# Mutational analysis of a minibinder against Nodulation protein L

The target is bacterial Nodulation protein L.

Target sequence: MTNPARSAEGRARFENVQRAVRLSARLSEIGFDDLEGLNAAFSELIGKPVGQRFMVIPPFSTDCGLNITIGDNVFINQGCHFMDMGGISIGNDVMIGPKVNLVSAGHPLSPAERRNGIVARPISIGNNVWIGAAATILPGVTIADDAVVAAGAVVSRDVPAGTLVAGVPARVLKHL

Starting binder sequence: SRYGVDLESYAENADFYARAFADMAGLLSPDDLANDVDDEEIERRVQAGLELFEELLERVRAR

Predicted starting complex, target first:
């Protein structure tokens, strides 16, 4: 029995990674004060126009780019990596701190299945969200409107609207 | 411009970018909320971020 999904999906995935690596490298060579250049490069990387008043500080990288959707007034600080196989959506008025990882894909926890599959689940970030430096957002997480993620947090569960979460794993510290 | 960059639109949203630049410069972080840093100090840090953002806009215009 042939596995056309393995061959076709494998080739497409390989090509997407090659594209993402090439375009991420180009973006990362653009000067911080070249807003038009950065917006153009990021638009090419994600395959669609950026929102109004977008800003990204290089370096930036992604595994694909084409599964990223962003709204208006989005700021992405330096050193971020988006693993977007499972989809990443970002609303409006979002500040993302340096070295943040958005991880929408991983492998099954079972040792028997670990090599045989990808778990891809979307990350959804609402409006007016602030994600602190070096935070990691895990697959399938929704960060609701007005939420704040403390620096260094590992977010494995949904973040309720208007809350500050912190820690590893992240827990609600206060309501804002 | 090629992707419609409108510098005045960025400038009209200065509060957002002041906070973003304060964060970038290490002057403001989510941990300030956990530590109950008072509003006057937050505003001082945001003002410092505004100065950095305005400096960027000057450099962009000078290109």
């Amino acid at each position: 029995m042939t596995n056309p999904a393995r061959s076709a999906e494998g080739r497409a995935r390989f090509e997407n990674v090659q594209r993402a690596v090439r375009l991420s490298a180009r973006l990362s060579e653009i000067g911080f004060d070249d807003l038009e250049g950065l917006n153009a490069a990021f638009s090419e990387l994600i395959g669609k126009p950026v929102g109004q008043r977008f800003m990204v500080i290089p370096p930036f990288s992604t595994d694909c780019g084409l599964n990223i959707t962003i709204g208006d007034n989005v700021f992405i600080n330096q050193g971020c990596h988006f693993m977007d196989m499972g989809g990443i959506s970002i609303g409006n008025d979002v500040m993302i701190g340096p070295k943040v990882n958005l991880v929408s894909a991983g492998h099954p926890l079972s040792p028997a299945e670990r090599r045989n599959g990808i778990v891809a689940r979307p990350i959804s970030i609402g409006n007016n969200v602030w994600i602190g430096a070096a935070a990691t957002i895990l697959p399938g997480v929704t960060i609701a409107d007005d939420a704040v993620v403390a620096a260094g947090a590992v977010v494995s569960r949904d973040v309720p609207a208007g809350t500050l979460v912190a820690g590893v794993p992240a827990r609600v510290l206060k309501h804002l | 411009s090629r992707y419609g960059v409108d510098l005045e639109s960025y400038a009209e949203n200065a509060d957002f970018y002041a906070r973003a630049f304060a964060d970038m410069a290490g002057l403001l972080s989510p941990d300030d909320l956990a530590n109950d840093v008072d509003d006057e100090e937050i505003e001082r840090r945001v003002q410092a971020g505004l100065e950095l953002f305005e400096e960027l806009l000057e450099r962009v215009r000078a290109r």

All structures and changes in binding described here are computational predictions, and none has been checked by measurement.

## The binder's loops and first helix

After Asp23Glu+Asp36Pro, the binder is predicted to hold the target far more loosely than the starting design, which remains the current lead. Binder Asp23 hydrogen-bonds to target Trp130, and binder Asp36 forms a salt bridge with target Lys174. The variant cannot be placed reliably, so its contacts are unknown, but the longer glutamate may fit poorly or the proline may distort its loop.

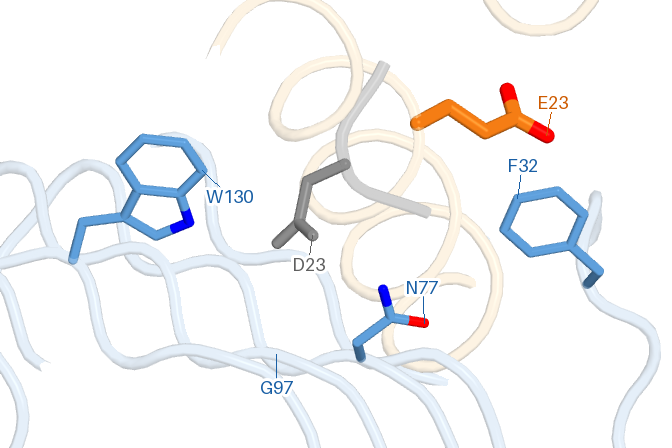
Asp23Glu is overlaid on the earlier pose, with the old side chain in gray, the new one in orange and target Phe32, Asn77, Gly97 and Trp130 in blue. Dashes in these pictures mark polar contacts in a single prediction; the description keeps to bonds found in a majority of the models.

Tyr3Trp+Ala34Met+Phe53Leu produces looser predicted binding than the current lead. Binder Trp3 still lies against target Ala40 and Ser43 and adds a backbone hydrogen bond to Asn39, while binder Met34 reaches target Leu164 and binder Leu53 stays marginal. However, binder Tyr10 loses its own bond to target Asn39 and its packing against Phe54, which may outweigh these gains.

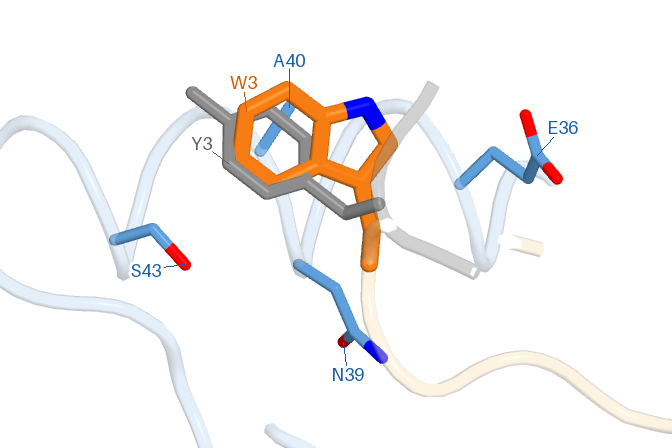
Tyr3Trp is shown with target Glu36, Asn39, Ala40 and Ser43.

Computed affinity after Val5Met+Pro30Leu stands far below that of the current lead. Binder Val5 rests against target Leu35, Glu36 and Asn39, and Pro30, in binder helix 3, sits among target Trp130, Gly132 and Val148 to Ala150. No dependable complex emerges, perhaps because one or both sites lack room for a larger side chain.

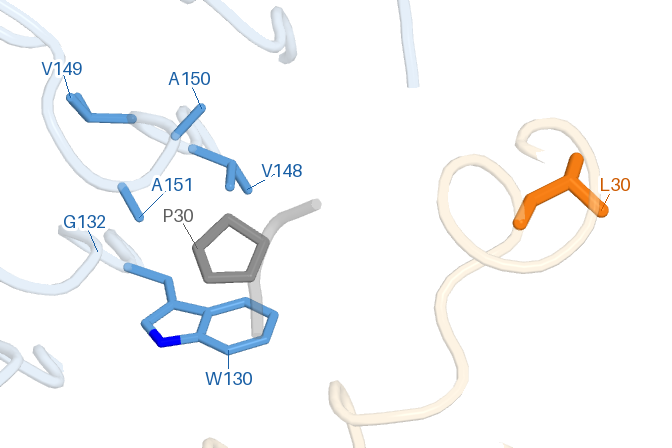
Pro30Leu is overlaid on the earlier pose beside target Trp130, Gly132 and Val148 to Ala151.

The Val5Leu+Tyr10Ser variant is predicted to be a much weaker binder than the current lead. Tyr10, in binder helix 1, contacts target Leu35, Arg53, Phe54 and Met55, and hydrogen-bonds to Asn39 and the Phe54 backbone. Serine is probably too short to do the same, although the variant's placement is uncertain and Val5Leu may contribute.

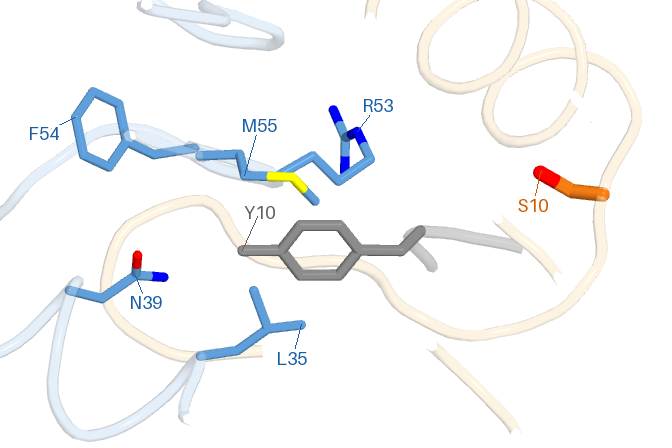
Tyr10Ser is overlaid on the earlier pose among target Leu35, Asn39 and Arg53 to Met55.

With Ser1Lys+Ser9Tyr, the modelled binder grips the target far more loosely than the current lead does. Binder position 1 only grazes target Glu36 either way. Binder Tyr9 still touches target Arg53 but lacks the hydrogen bond that serine makes, and binder Met24 loses contact with target Phe75. A small hydroxyl-bearing residue may suit this spot better than a ring.

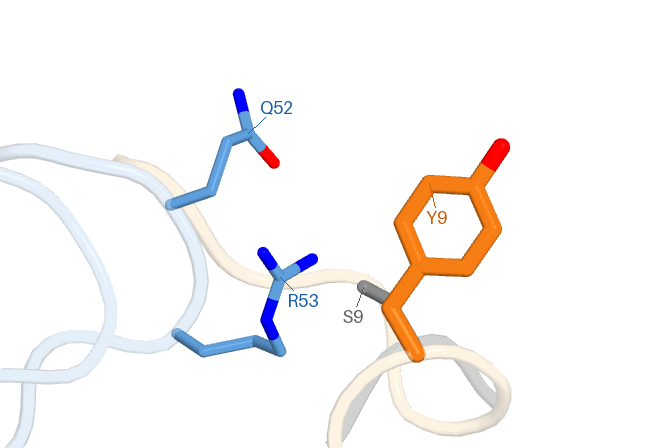
Ser9Tyr is shown with target Gln52 and Arg53.

## Helix 4 and the polar contacts

Compared with the current lead, Phe53Tyr+Leu56Ile gives looser predicted binding. In binder helix 4, Leu56 spans target Phe32, Asp33 and Met55, whereas isoleucine, which branches closer to the backbone, reaches only Phe32. Binder position 53 remains peripheral, and binder Phe21 separates from target Phe75. Thinner packing is a plausible cause.

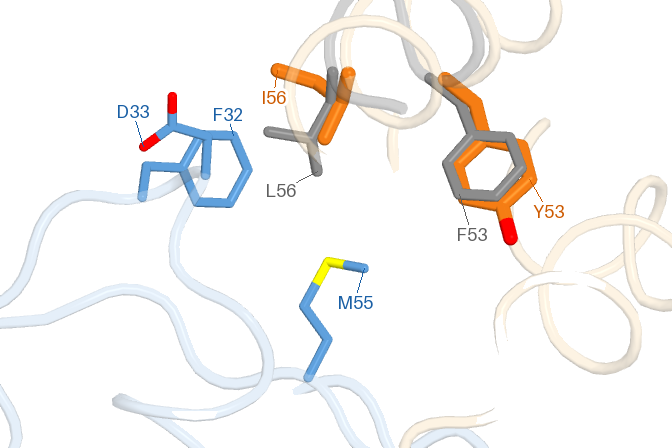
Phe53Tyr+Leu56Ile is shown with target Phe32, Asp33 and Met55.

Predicted affinity after Asp36Asn stands about level with that of the current lead, and the mutation is not adopted here. The binder loop's salt bridge to target Lys174 becomes a hydrogen bond, suggesting that a neutral polar partner serves this lysine about as well as a charged one.

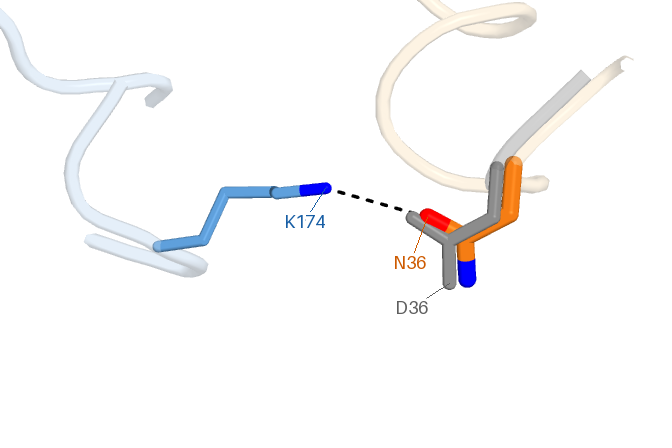
Asp36Asn is shown with target Lys174.

The Tyr10Trp variant is computed to be a weaker binder than the current lead. Tryptophan covers the same target residues as tyrosine but loses the hydrogen bonds to target Asn39 and the Phe54 backbone. Binder Val5, Ser9 and Phe21 also give up some packing. Aromatic bulk alone therefore seems insufficient at this partly polar site.

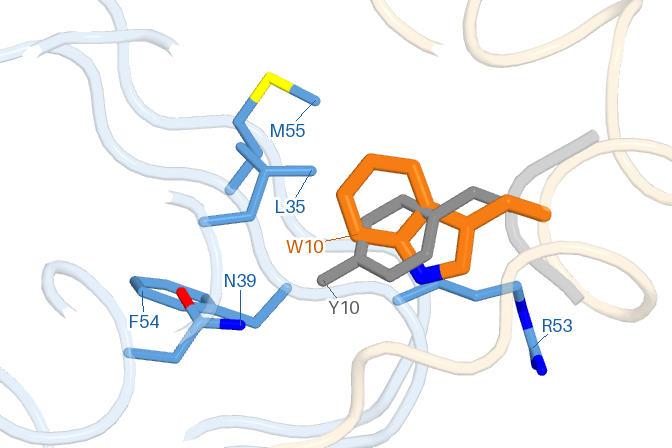
Tyr10Trp is shown among target Leu35, Asn39 and Arg53 to Met55.

After Ala34Ser+Leu56Met+Arg59Pro, the binder is expected to hold the target more loosely than the current lead does. Binder Ser34 hardly meets the target, Met56 no longer reaches target Asp33, and binder Pro59 cannot replace arginine's salt bridge to that aspartate. Binder Asp23 also loses its hydrogen bond to target Trp130. Proline may disturb helix 4 as well, though the effects cannot be separated.

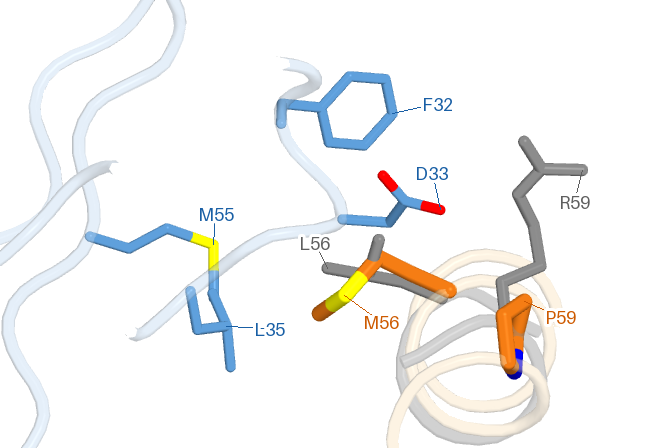
Leu56Met+Arg59Pro is shown with target Phe32, Asp33, Leu35 and Met55.

## Helices 2 and 3 and their surroundings

Tyr3Trp+Arg19Glu+Met24Val produces far looser predicted binding than the current lead. In binder helix 2, Arg19 lies against target Met95, and binder Met24 extends to target Phe32, Ile57, Phe75 and Asn77. Valine may underfill this mostly hydrophobic patch, but without a trustworthy model of the complex, the charge reversal and Tyr3Trp remain possible causes too.

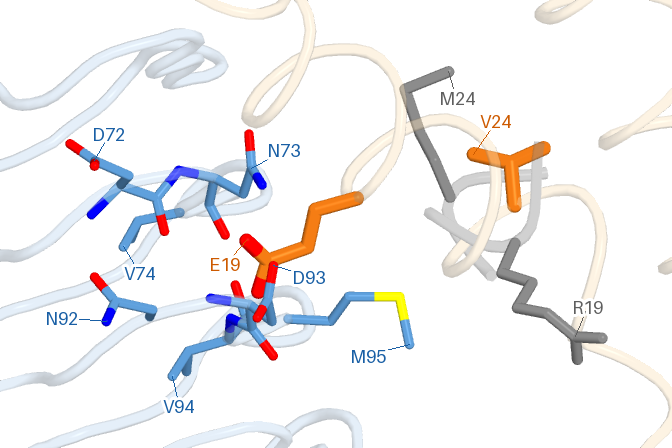
Arg19Glu+Met24Val is overlaid on the earlier pose with target Asp72 to Val74 and Asn92 to Met95.

Computed affinity after Tyr17Trp+Asp36Asn stands above that of the current lead, and both mutations are carried forward. Trp17, in binder helix 2, keeps tyrosine's packing against target Arg53, Met55 and Phe75, but hydrogen-bonds to Asn73 instead of the Arg53 backbone. Binder Asn36 again bonds to target Lys174, while binder Tyr10 and Phe21 shed some packing. Because Asp36Asn alone is neutral, the gain probably comes from the indole, which offers both a broad nonpolar face and a hydrogen-bond donor.

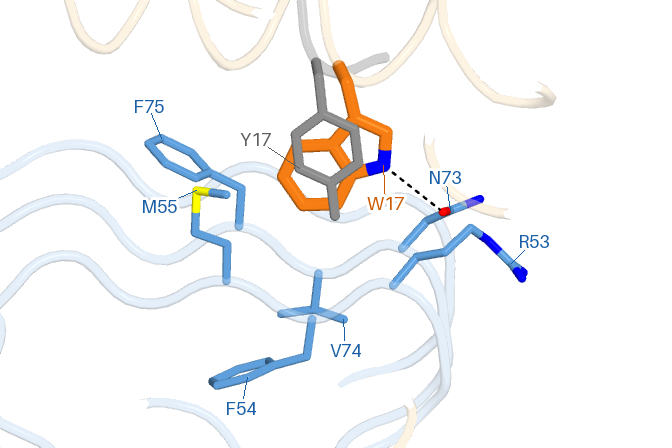
Tyr17Trp is shown with target Arg53 to Met55 and Asn73 to Phe75.

The Tyr3Phe+Phe21Arg variant is predicted to bind much more weakly than the current lead. Binder Tyr3 lies along target Asn39, Ala40 and Ser43, and binder Phe21 meets target Phe32 and Met55. The variant's binding mode is unresolved, but placing a charged arginine against that nonpolar pair is likely to be costly.

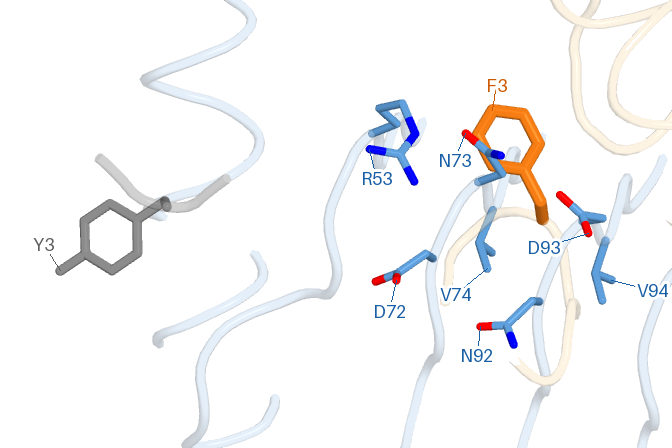
Tyr3Phe is overlaid on the earlier pose, with target Arg53, Asp72 to Val74 and Asn92 to Val94 drawn.

After Ala14Pro+Leu33Ile+Leu56His, the binder is predicted to hold the target more tightly, and this variant becomes the current lead. Binder position 14 makes no lasting contact. Like the leucines they replace, binder Ile33 contacts target Trp130 and Val148 and bonds through its backbone to Lys174, and binder His56 spans target Phe32, Asp33 and Met55. Binder Tyr10 regains packing against target Phe54, but the contacts otherwise leave the improvement unexplained.

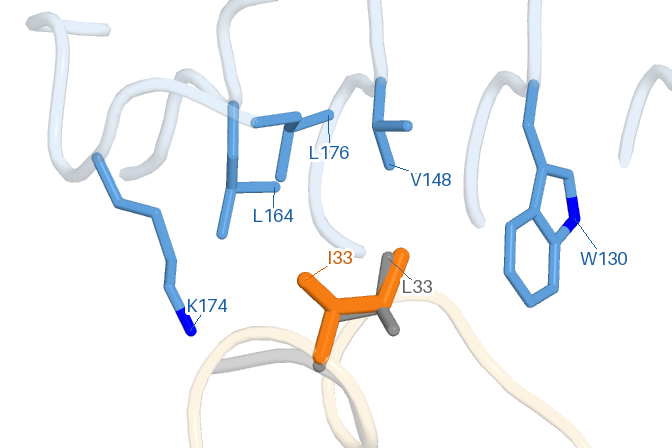
Leu33Ile is shown with target Trp130, Val148, Leu164, Lys174 and Leu176.

Relative to the current lead, Tyr10Glu+Phe16Tyr+Leu28Phe yields far looser computed binding. Glutamate removes the ring that binder Tyr10 sets against target Leu35 and Met55. The other mutations enlarge binder Phe16, beside target Phe75 and Met95, and binder Leu28, beside target Trp130. The complex cannot be modelled with confidence, although harm from losing Tyr10 would agree with the earlier variants there.

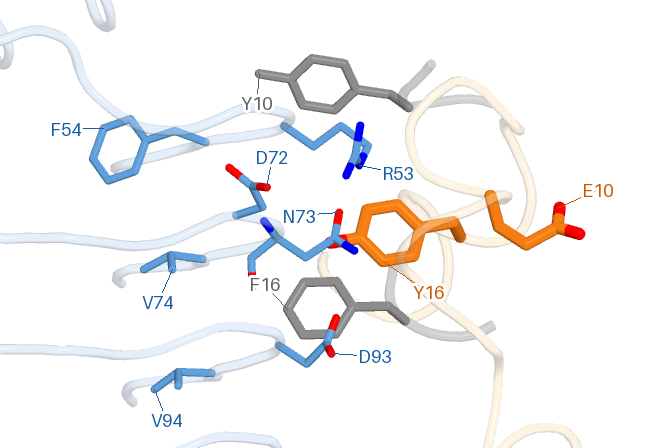
Tyr10Glu+Phe16Tyr is overlaid on the earlier pose with target residues including Arg53, Phe54, Asn73 and Asp93.

Predicted affinity after Ser29Phe falls far below that of the current lead. At this binder loop position, both side chains only brush target Trp130, so the contacts do not explain the loss. Serine may help shape the turn into helix 3.

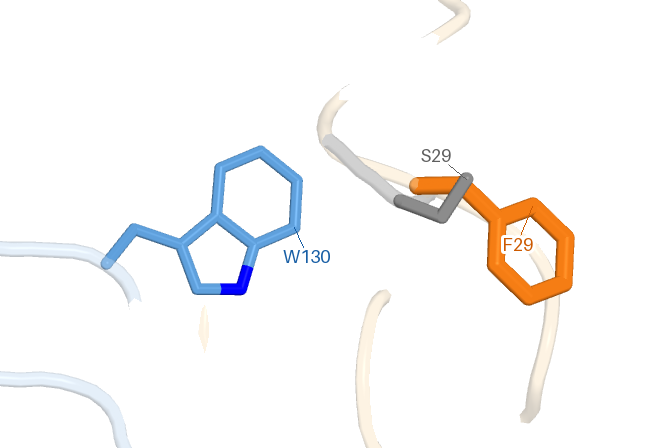
Ser29Phe is shown with target Trp130.

The Tyr3His+Phe16Lys+Asp31Trp variant is modelled as a far weaker binder than the current lead. Binder His3 leaves target Ala40 and Ser43, and binder Lys16 bonds to the target Asn73 backbone but gives up Phe75 and Val94. Binder Trp31 gains target Ala150, Ala151 and Ala166, while binder Ile33 loses target Val148. The new contacts apparently cannot offset the lost hydrophobic packing.

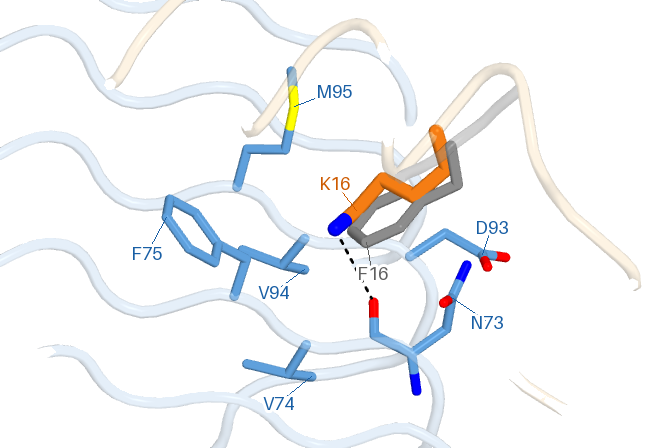
Phe16Lys is shown with target Asn73 to Phe75 and Asp93 to Met95.

With Phe21Tyr+Leu28Ala+Ile33Ser, the binder's predicted hold is much looser than that of the current lead. Binder Leu28 and Ile33 both lie against target Trp130, and shortening them probably uncovers its ring. Binder Tyr21 would also bring a hydroxyl near the nonpolar target Phe32 and Met55. Both explanations are tentative because no reliable bound structure is obtained.

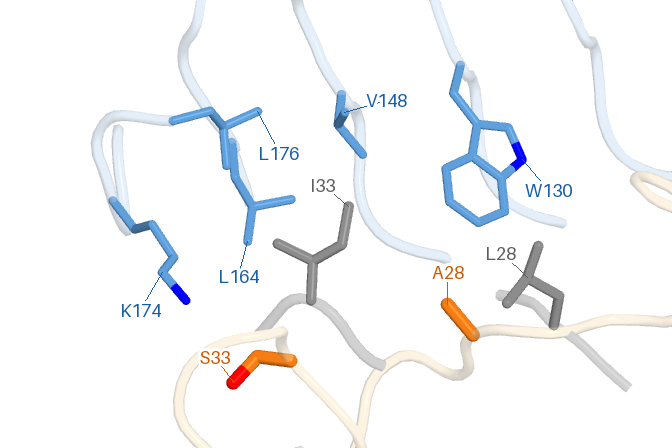
Leu28Ala+Ile33Ser is overlaid on the earlier pose with target Trp130, Val148, Leu164, Lys174 and Leu176.

## The rim of the interface

Pro14Ala produces tighter predicted binding than the current lead and is carried forward. Neither residue at this position, at the start of binder helix 2, steadily touches the target, so contacts offer no explanation. Alanine may simply suit the local backbone better. The reversion suggests that the earlier gain comes from Leu33Ile, Leu56His or both.

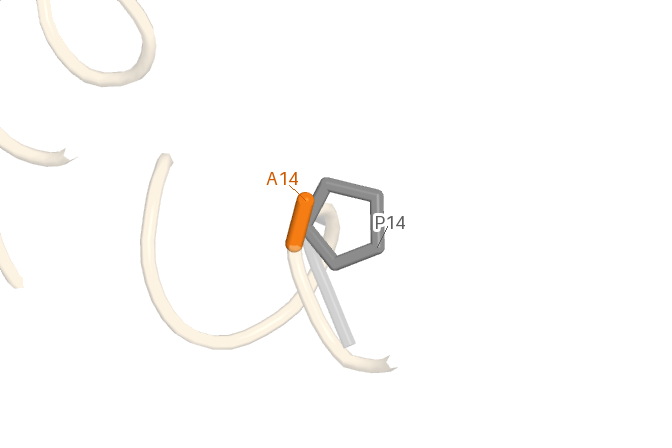
Pro14Ala is shown with no target residue close enough to draw.

Computed affinity after Gly4Arg+Leu7Ile+Phe53Gly stands below that of the current lead. Binder Arg4 only skims target Glu36, and binder positions 7 and 53 lose their faint contacts with target Leu35 and Met55, respectively. Although new contacts appear elsewhere, binder Phe21 parts from target Phe32 and binder His56 from target Met55. Glycine may loosen helix 4 and the packing that supports these residues.

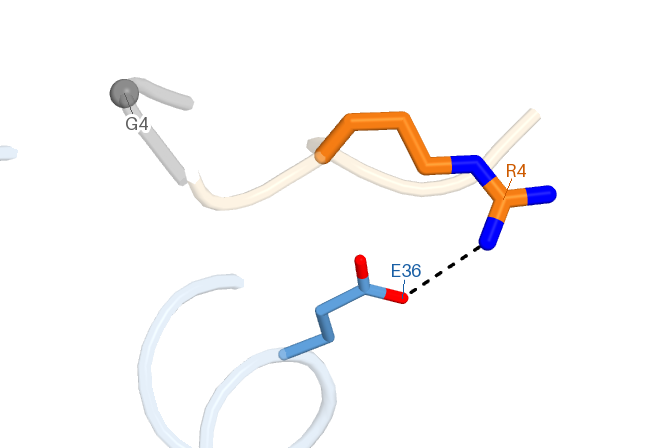
Gly4Arg is shown near target Glu36, with the earlier binder overlaid on the new pose.

## The interface as a whole

The best design carries Tyr17Trp+Leu33Ile+Asp36Asn+Leu56His. It is predicted to bind far more strongly than the starting design, and its interface is modelled with confidence.

Final binder sequence: SRYGVDLESYAENADFWARAFADMAGLLSPDDIANNVDDEEIERRVQAGLELFEEHLERVRAR

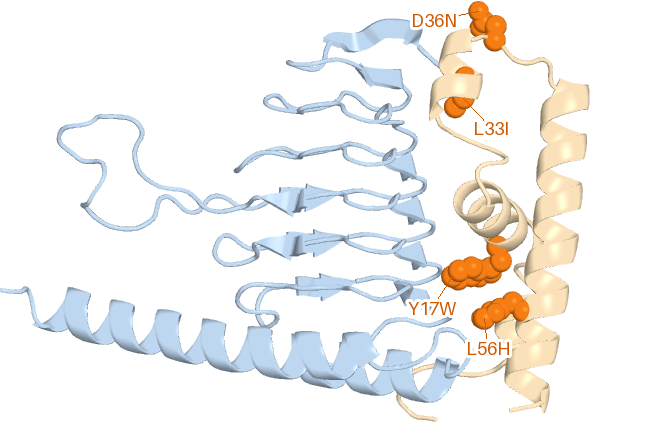
The final complex is shown with the target in pale blue, the binder in pale orange and the side chains that differ from the start as orange spheres.

The predictions favor a binder that covers target Phe32, Met55, Phe75 and Met95 with aromatic and other nonpolar side chains, adding hydrogen bonds at the edges. Binder position 10 is best served by tyrosine, which bonds to target Asn39 and the Phe54 backbone, and binder position 17 by tryptophan, which bonds to target Asn73. Binder Phe16, Phe21 and Met24 complete this surface, while Leu28, Pro30 and Ile33 cover target Trp130, although the evidence for these residues comes from combined mutations.

Toward the periphery, the models favor keeping binder Tyr3, Val5, Ser9 and Ser29, with alanine rather than proline at position 14. Binder position 56 appears to need a side chain that spans target Phe32, Asp33 and Met55, as histidine and leucine do, and either aspartate or asparagine at binder position 36 can partner target Lys174. The predictions argue against placing charges on the hydrophobic face, shrinking its side chains, enlarging the small residues at binder positions 9, 29 and 30, or putting proline or glycine into helix 4. Extra contacts at the rim are not predicted to rescue variants that weaken the central packing.